# Side-chain replacements in an antibody Fv directed at a YpeB-like protein

The site posed a mixed chemical problem: exposed leucines and a tyrosine lay among charged side chains on a set of β-strands, beside a polar helix. A binder had to cover nonpolar surface while accommodating groups that are costly to strip of water. The target was a YpeB-like protein with protease inhibitory function from Pseudoroseicyclus aestuarii.

Target sequence: MVIVMSKPAAPLLHRLAPAGLALGLLLAAAPASAACYADYKAKQDDPLRLHYGVAEISGACERGNAEAQLRQRLADAGWNLLNVLGLFDDSGLEERRDSAGEFYLRF

Starting antibody Fv: VH: EVQLLESGGGLVQPGGSLRLSCAVSGISVSLSSTNWVRQAPGKGLEWIGIILIDGSTDYATWAKGRFTISRDNSKNTVYLQMNSLRAEDTAVYYCAREGGPGAAGFGFELWGQGTLVTVSS VL: DIQMTQSPSSVSASVGDRVTITCQSSPSDVGVRVSWYQQKPGKAPKLLIYETNKLQSGVPSRFSGSGSGTDFTLTISSLQPEDFATYYCGGIDYESYWITFGGGTKVEIK

Here is the predicted structure of the unmutated complex.
Amino acid sequence: MVIVMSKPAAPLLHRLAPAGLALGLLLAAAPASAACYADYKAKQDDPLRLHYGVAEISGACERGNAEAQLRQRLADAGWNLLNVLGLFDDSGLEERRDSAGEFYLRF
Amino acid sequence: EVQLLESGGGLVQPGGSLRLSCAVSGISVSLSSTNWVRQAPGKGLEWIGIILIDGSTDYATWAKGRFTISRDNSKNTVYLQMNSLRAEDTAVYYCAREGGPGAAGFGFELWGQGTLVTVSS
Amino acid sequence: DIQMTQSPSSVSASVGDRVTITCQSSPSDVGVRVSWYQQKPGKAPKLLIYETNKLQSGVPSRFSGSGSGTDFTLTISSLQPEDFATYYCGGIDYESYWITFGGGTKVEIK
């Protein structure tokens, strides 16, 4: 993934290829941000309904931030967060897909 | 290690009441849901109800009105209050816990040893 | 409210046999998640399989679970002397939070 600044870099494109290529290689090395996900349990009352879900978390990948975000996002959808179970990156998604079912990356 | 231990079983007359305890060690009762399950002699398993980490409860339809689940966080203990007992309530009573943090599914991973309740004249 | 119908109620088998136990959930329009338990006399149940087909930690790989829709199966690929016990399925409907166990299957030595 390459992040390209949208400044008019016409001088670099009109300069000799060796210099422009060297600068382009330096820009191409920018790393992608690691994604953060949480799994959780939530409920509704009257009647009691439960679900297990997986959600993407913005910002700091830590329990407090995940709890704050999920409590609000779930409440907006009519669910009460019970608890965050764990935090993980992309490598944890596939093993949780079937268990989360319709609540996989839904909220 | 998380452990569950039931107590409070014994002989009780029909129409009587009894409170069972599930002592939890190794984890706070406010961090895990606790279920009650019973098994009549020679019979299968029967779910009674659950207390969730936020303290809310739900019950099998047959148990509503007669059985109440509660907890005391300071004693790390879950209770089953049983009222209006009948002969068919004779059973071993278990507390059971779903899997720990990060476990992604339904299953009672941890059970207590059980406590026998006998309802007899 | 869900029901779990377990069969057979008992099976006689020899060491080394393949044993298959089934549970069927009803009503058919309710999605159910299934777990399987082993129970020996005087002991609490022990979890074998959760989420229909996932092997619990510490359980031998000769145990497996499968199923979809309303039909669920526990298989013991090669019965061992320590596997003579009673087995139960447990089902949950998360939409109404209802848990029901099957009636049990006693696996006996032939």

All structures and binding changes came from computational prediction rather than measurement. Numbering ran sequentially along each chain, not by an antibody scheme.

(1) Light R33Y replaced a CDR-L1 arginine that lay against target Ser99 and hydrogen-bonded to its backbone. Versus the starting design, the variant was predicted to be the weaker binder and was dropped. The tyrosine only grazed target Asp98 and Ser99. Light Glu51 gained contact with target Ser99, but apparently did not make up for the lost hydrogen bond.

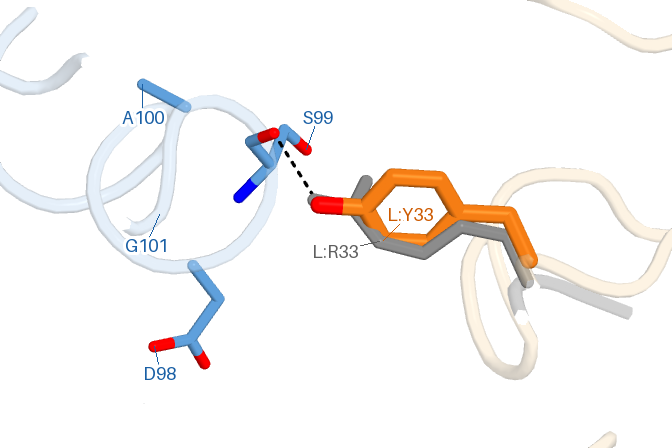
Light R33Y, with the old side chain in gray, the new one in orange, and target Asp98, Ser99, Ala100 and Gly101 in blue. Dashes in these pictures mark polar contacts in a single prediction; the text follows the consensus of the predictions, so the two can differ.

(2) Heavy D54W replaced a CDR-H2 aspartate that formed a salt bridge with target Lys43 and touched target Leu82. The result was a far worse predicted binder. No reliable pose emerged, although loss of the charge pair and the bulk of the indole were both plausible causes.

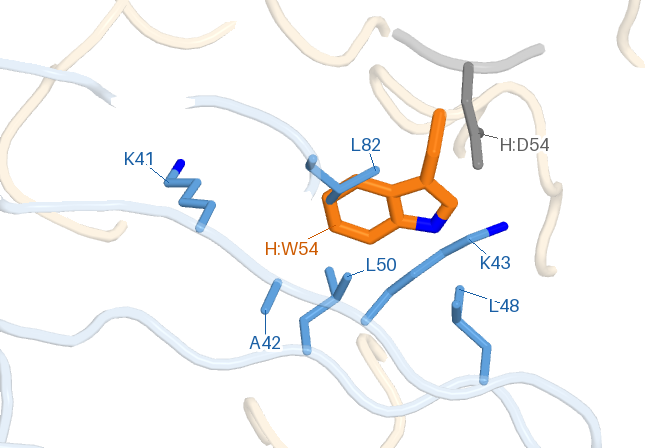
Heavy D54W, laid onto the earlier design's pose, with target Lys41, Ala42, Lys43, Leu48, Leu50 and Leu82.

(3) Heavy I53V/light Y97F changed a CDR-H2 isoleucine resting on target Leu82 and Asn83, and a CDR-L3 tyrosine covering target Leu48 and Leu50. The pair was expected to improve binding and became the current lead. Both new residues kept those contacts, while heavy Leu52 reached target Leu82, and heavy Phe106 and light Glu51 met target Ser99. Trimming a methyl group and a hydroxyl may have allowed closer seating, but neither replacement could be credited alone.

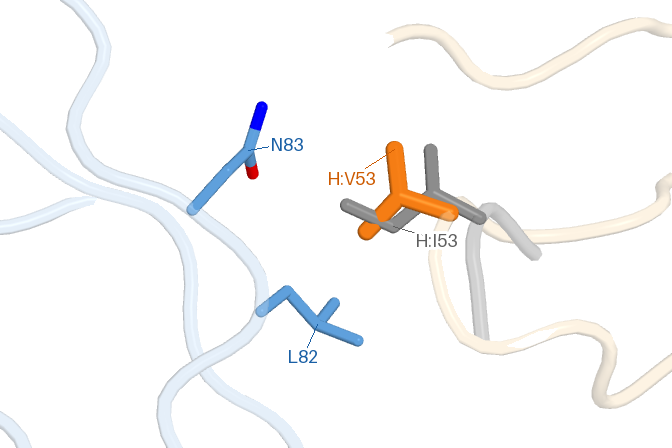
Heavy I53V beside target Leu82 and Asn83.

(4) Heavy D58Y/light R33Y replaced a CDR-H2 aspartate touching target Leu48, together with the arginine bonded to target Ser99. In the prediction, the combination seemed to hurt binding relative to the current lead. Heavy Tyr58 still met target Leu48, but light Tyr33 held no stable contact, the pose shifted, and heavy Leu52 left target Leu48 and Leu82. Losing the arginine could have sufficed, as in variant 1, so the effect of heavy D58Y remained unresolved.

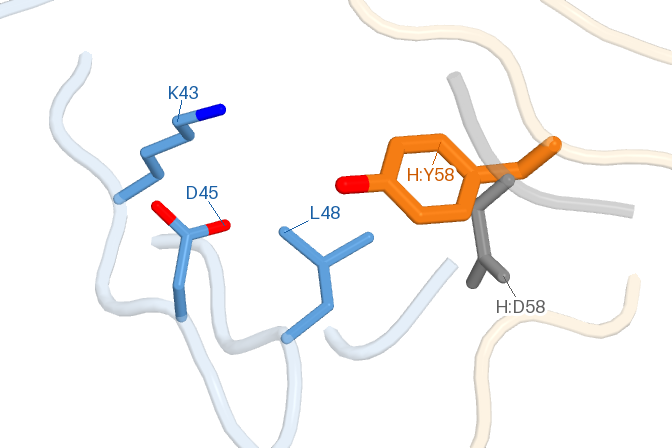
Heavy D58Y with target Lys43, Asp45 and Leu48.

(5) Heavy V53Y/D58E enlarged the valine on target Leu82 and Asn83 and the aspartate on target Leu48. The variant was modelled as strongly affinity-lowering. Heavy Tyr53 additionally reached target Lys41 and Leu85, and heavy Glu58 stayed on target Leu48, yet heavy Leu52 lost target Leu48 and Leu82. The added bulk may have displaced this neighbour, though the two replacements were not separated.

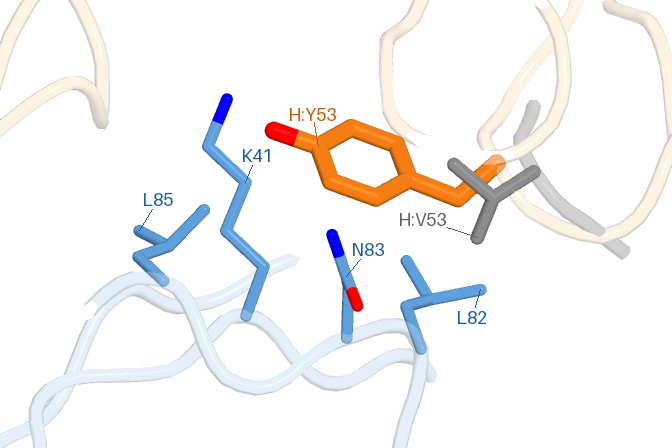
Heavy V53Y with target Lys41, Leu82, Asn83 and Leu85.

(6) Light R33V put a short, branched side chain in place of the arginine bonded to the target Ser99 backbone. Versus the current lead, it was predicted to be much the weaker binder. The complex could not be placed with confidence. Valine lacks both the reach and the side-chain hydrogen-bond donors of arginine, which probably mattered.

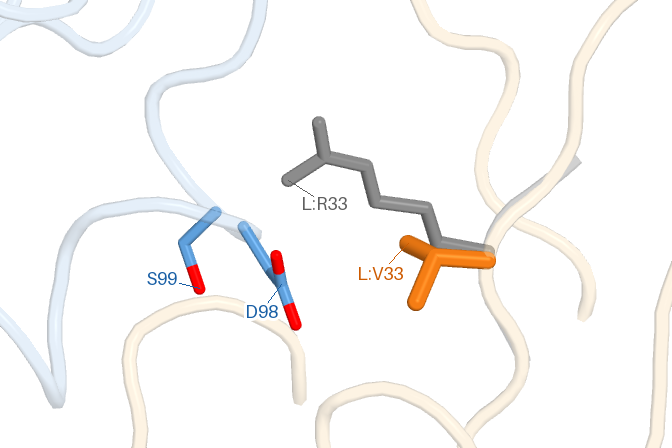
Light R33V, superposed on the earlier design's pose, with target Asp98 and Ser99.

(7) Light K54R exchanged a CDR-L2 lysine that hydrogen-bonded to target Ser99. The outcome was essentially no change in computed binding, and the lysine was retained. The arginine bonded instead to the backbone of target Glu95, while heavy Leu52 lost target Leu82. One hydrogen bond to the helix apparently stood in for another.

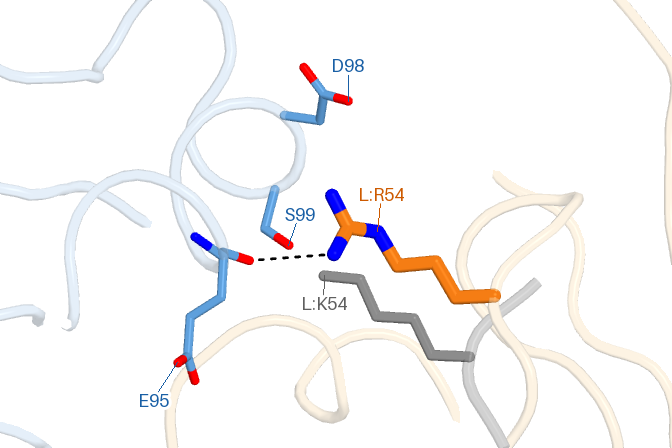
Light K54R with target Glu95, Asp98 and Ser99.

(8) Heavy G102P replaced a CDR-H3 glycine in marginal contact with target Asp39, Tyr52 and Arg96. It was expected to leave binding about as it was, and was not carried forward. The proline's backbone hydrogen-bonded to target Ser99, and heavy Pro101 settled against target Asp39. These added contacts did not explain the neutral result.

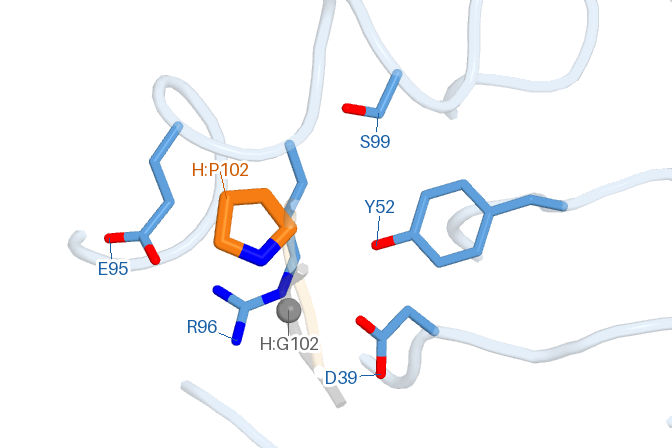
Heavy G102P with target Asp39, Tyr52, Glu95, Arg96 and Ser99.

(9) Light E95D shortened a CDR-L3 glutamate that sat near the like charge of target Glu102. The replacement seemed to help predicted binding, and this variant became the current lead. The aspartate formed a salt bridge and a backbone hydrogen bond with target Arg49, although heavy Phe106 left target Ser99. Removing one methylene probably traded repulsion for attraction without altering the binder's net charge.

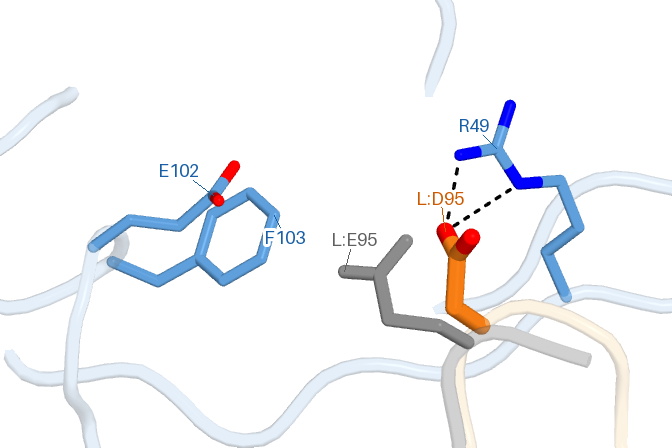
Light E95D with target Arg49, Glu102 and Phe103.

(10) Light R33L/F97K replaced the arginine at target Ser99 and the phenylalanine over target Leu48 and Leu50. Together they gave a far worse modelled binder, with no dependable pose. Removing a hydrogen-bond donor and placing a charge against leucines could each have contributed.

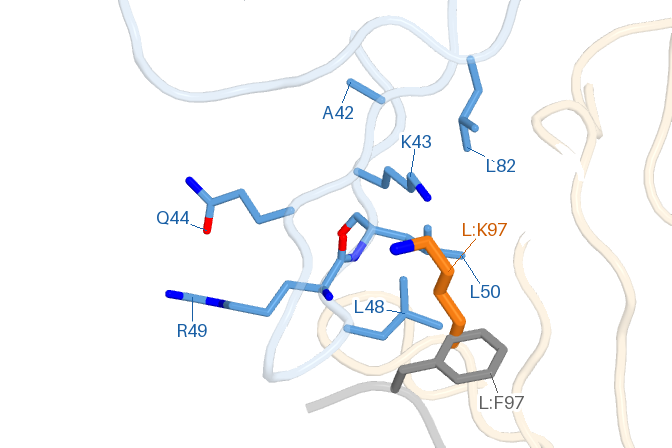
Light F97K, laid onto the earlier design's pose, with target residues including Lys43, Leu48, Arg49 and Leu50.

(11) Light K54Y substituted an aromatic ring for the lysine bonded to target Ser99. It was expected to weaken binding greatly. The tyrosine merely brushed target Asp98, the pose moved, and light Tyr94 lost a hydrogen bond to target Lys41 and its contact with target His51. Since arginine had been tolerated, this position appeared to need a long, flexible, positively charged donor.

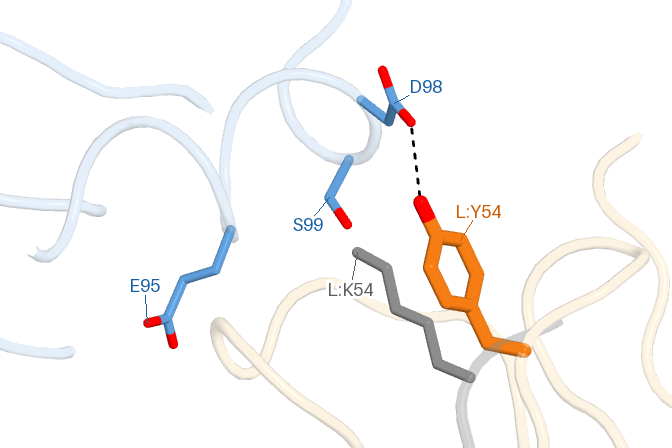
Light K54Y with target Glu95, Asp98 and Ser99.

(12) Light R33Y again removed the arginine bonded to target Ser99, this time from the lead established in variant 9. Here it seemed to hurt computed binding severely. The tyrosine found no lasting partner, the pose shifted, and light Tyr94 lost its hydrogen bond to target Lys41 and its packing against target Leu50 and His51. The arginine may therefore have helped to hold an orientation on which CDR-L3 also depended.

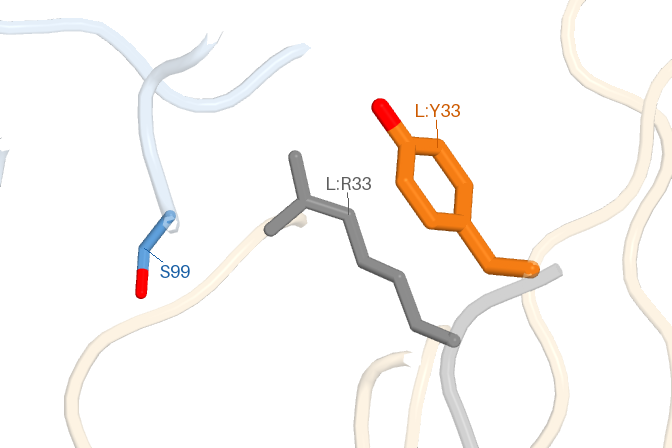
Light R33Y beside target Ser99.

(13) Light F97W enlarged the ring covering target Leu48 and Leu50. The variant was predicted to be affinity-lowering. The tryptophan lay against target Leu50 and hydrogen-bonded to its backbone, but no longer covered target Leu48. Light Tyr94 also lost its hold on target Lys41 and Leu50, suggesting that the larger ring gained its bond at a neighbour's expense.

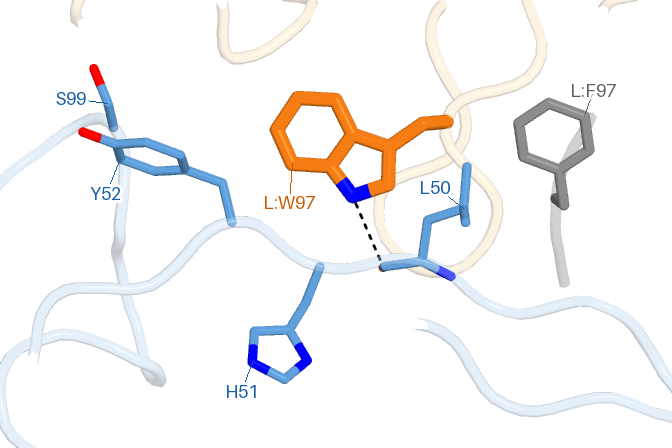
Light F97W, with the old binder laid onto the new pose, beside target Leu50, His51, Tyr52 and Ser99.

(14) Light Y94F removed the hydroxyl from a CDR-L3 tyrosine that hydrogen-bonded to target Lys41, paired backbone to backbone with target Leu50, and rested on target Leu50 and His51. Against the current lead, the variant was modelled as the weaker binder. The phenylalanine kept only a glancing contact with target Leu50. The hydroxyl had probably anchored the residue and so supported its other contacts.

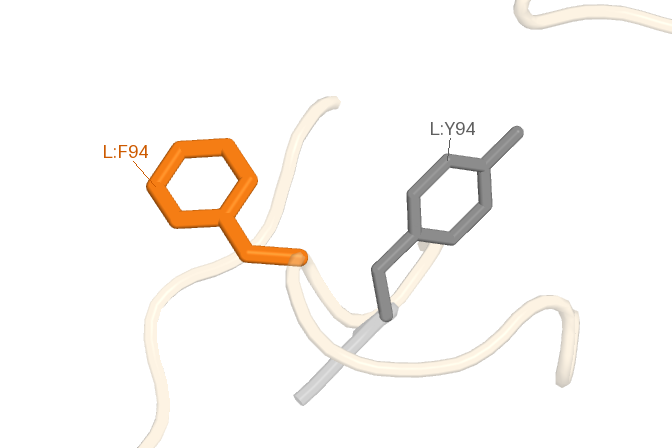
Light Y94F, with the old binder laid onto the new pose and no target residue near enough to be drawn.

(15) Heavy V53G/P101G removed the valine side chain on target Leu82 and Asn83 and a CDR-H3 proline that scarcely reached target Leu85. The result was a far worse predicted binder. Neither glycine made a persistent contact, and light Tyr94 lost its bonds to target Lys41 and Leu50. Lost packing and looser loops were plausible causes, but the share of each replacement was unknown.

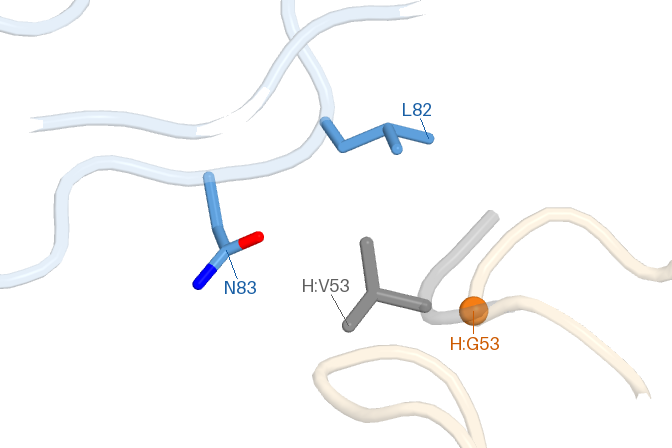
Heavy V53G beside target Leu82 and Asn83.

The best design overall was variant 9, which carried heavy I53V and light E95D/Y97F. It was predicted to bind far better than the starting design, with a confidently modelled interface.

Final sequence: VH: EVQLLESGGGLVQPGGSLRLSCAVSGISVSLSSTNWVRQAPGKGLEWIGIILVDGSTDYATWAKGRFTISRDNSKNTVYLQMNSLRAEDTAVYYCAREGGPGAAGFGFELWGQGTLVTVSS VL: DIQMTQSPSSVSASVGDRVTITCQSSPSDVGVRVSWYQQKPGKAPKLLIYETNKLQSGVPSRFSGSGSGTDFTLTISSLQPEDFATYYCGGIDYDSFWITFGGGTKVEIK

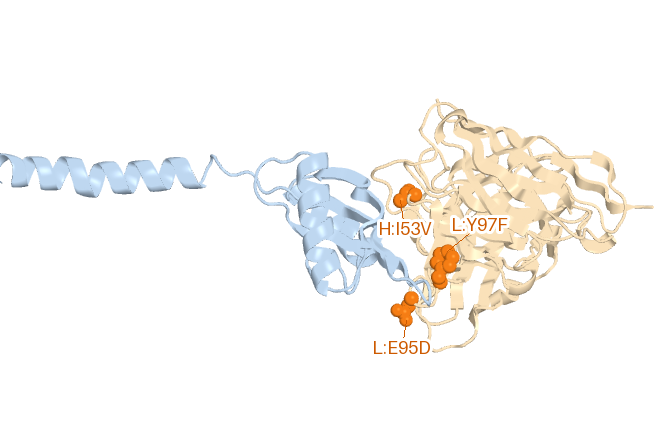
The final complex, with the target in pale blue, the binder in pale orange, and side chains that differ from the start as orange spheres.

Taken together, the predictions favored well-placed polar partners around modestly sized nonpolar contacts. On the strands, acidic side chains met the target's basic ones: heavy Asp54 paired with target Lys43, heavy Glu98 (never varied) with target Lys41, and light Asp95, preferred to the longer glutamate, with target Arg49. Light position 94 called for tyrosine with its hydroxyl. Heavy Val53 suited target Leu82 and Asn83, and light Phe97 suited target Leu48 and Leu50, although their benefit was seen only jointly. At the helix around target Ser99, the predictions favored arginine at light position 33 and lysine or arginine at light position 54. They disfavored aromatic or aliphatic residues in place of the charged anchors tested, tryptophan at light position 97, and the paired changes that enlarged CDR-H2 side chains or put glycines into the heavy loops.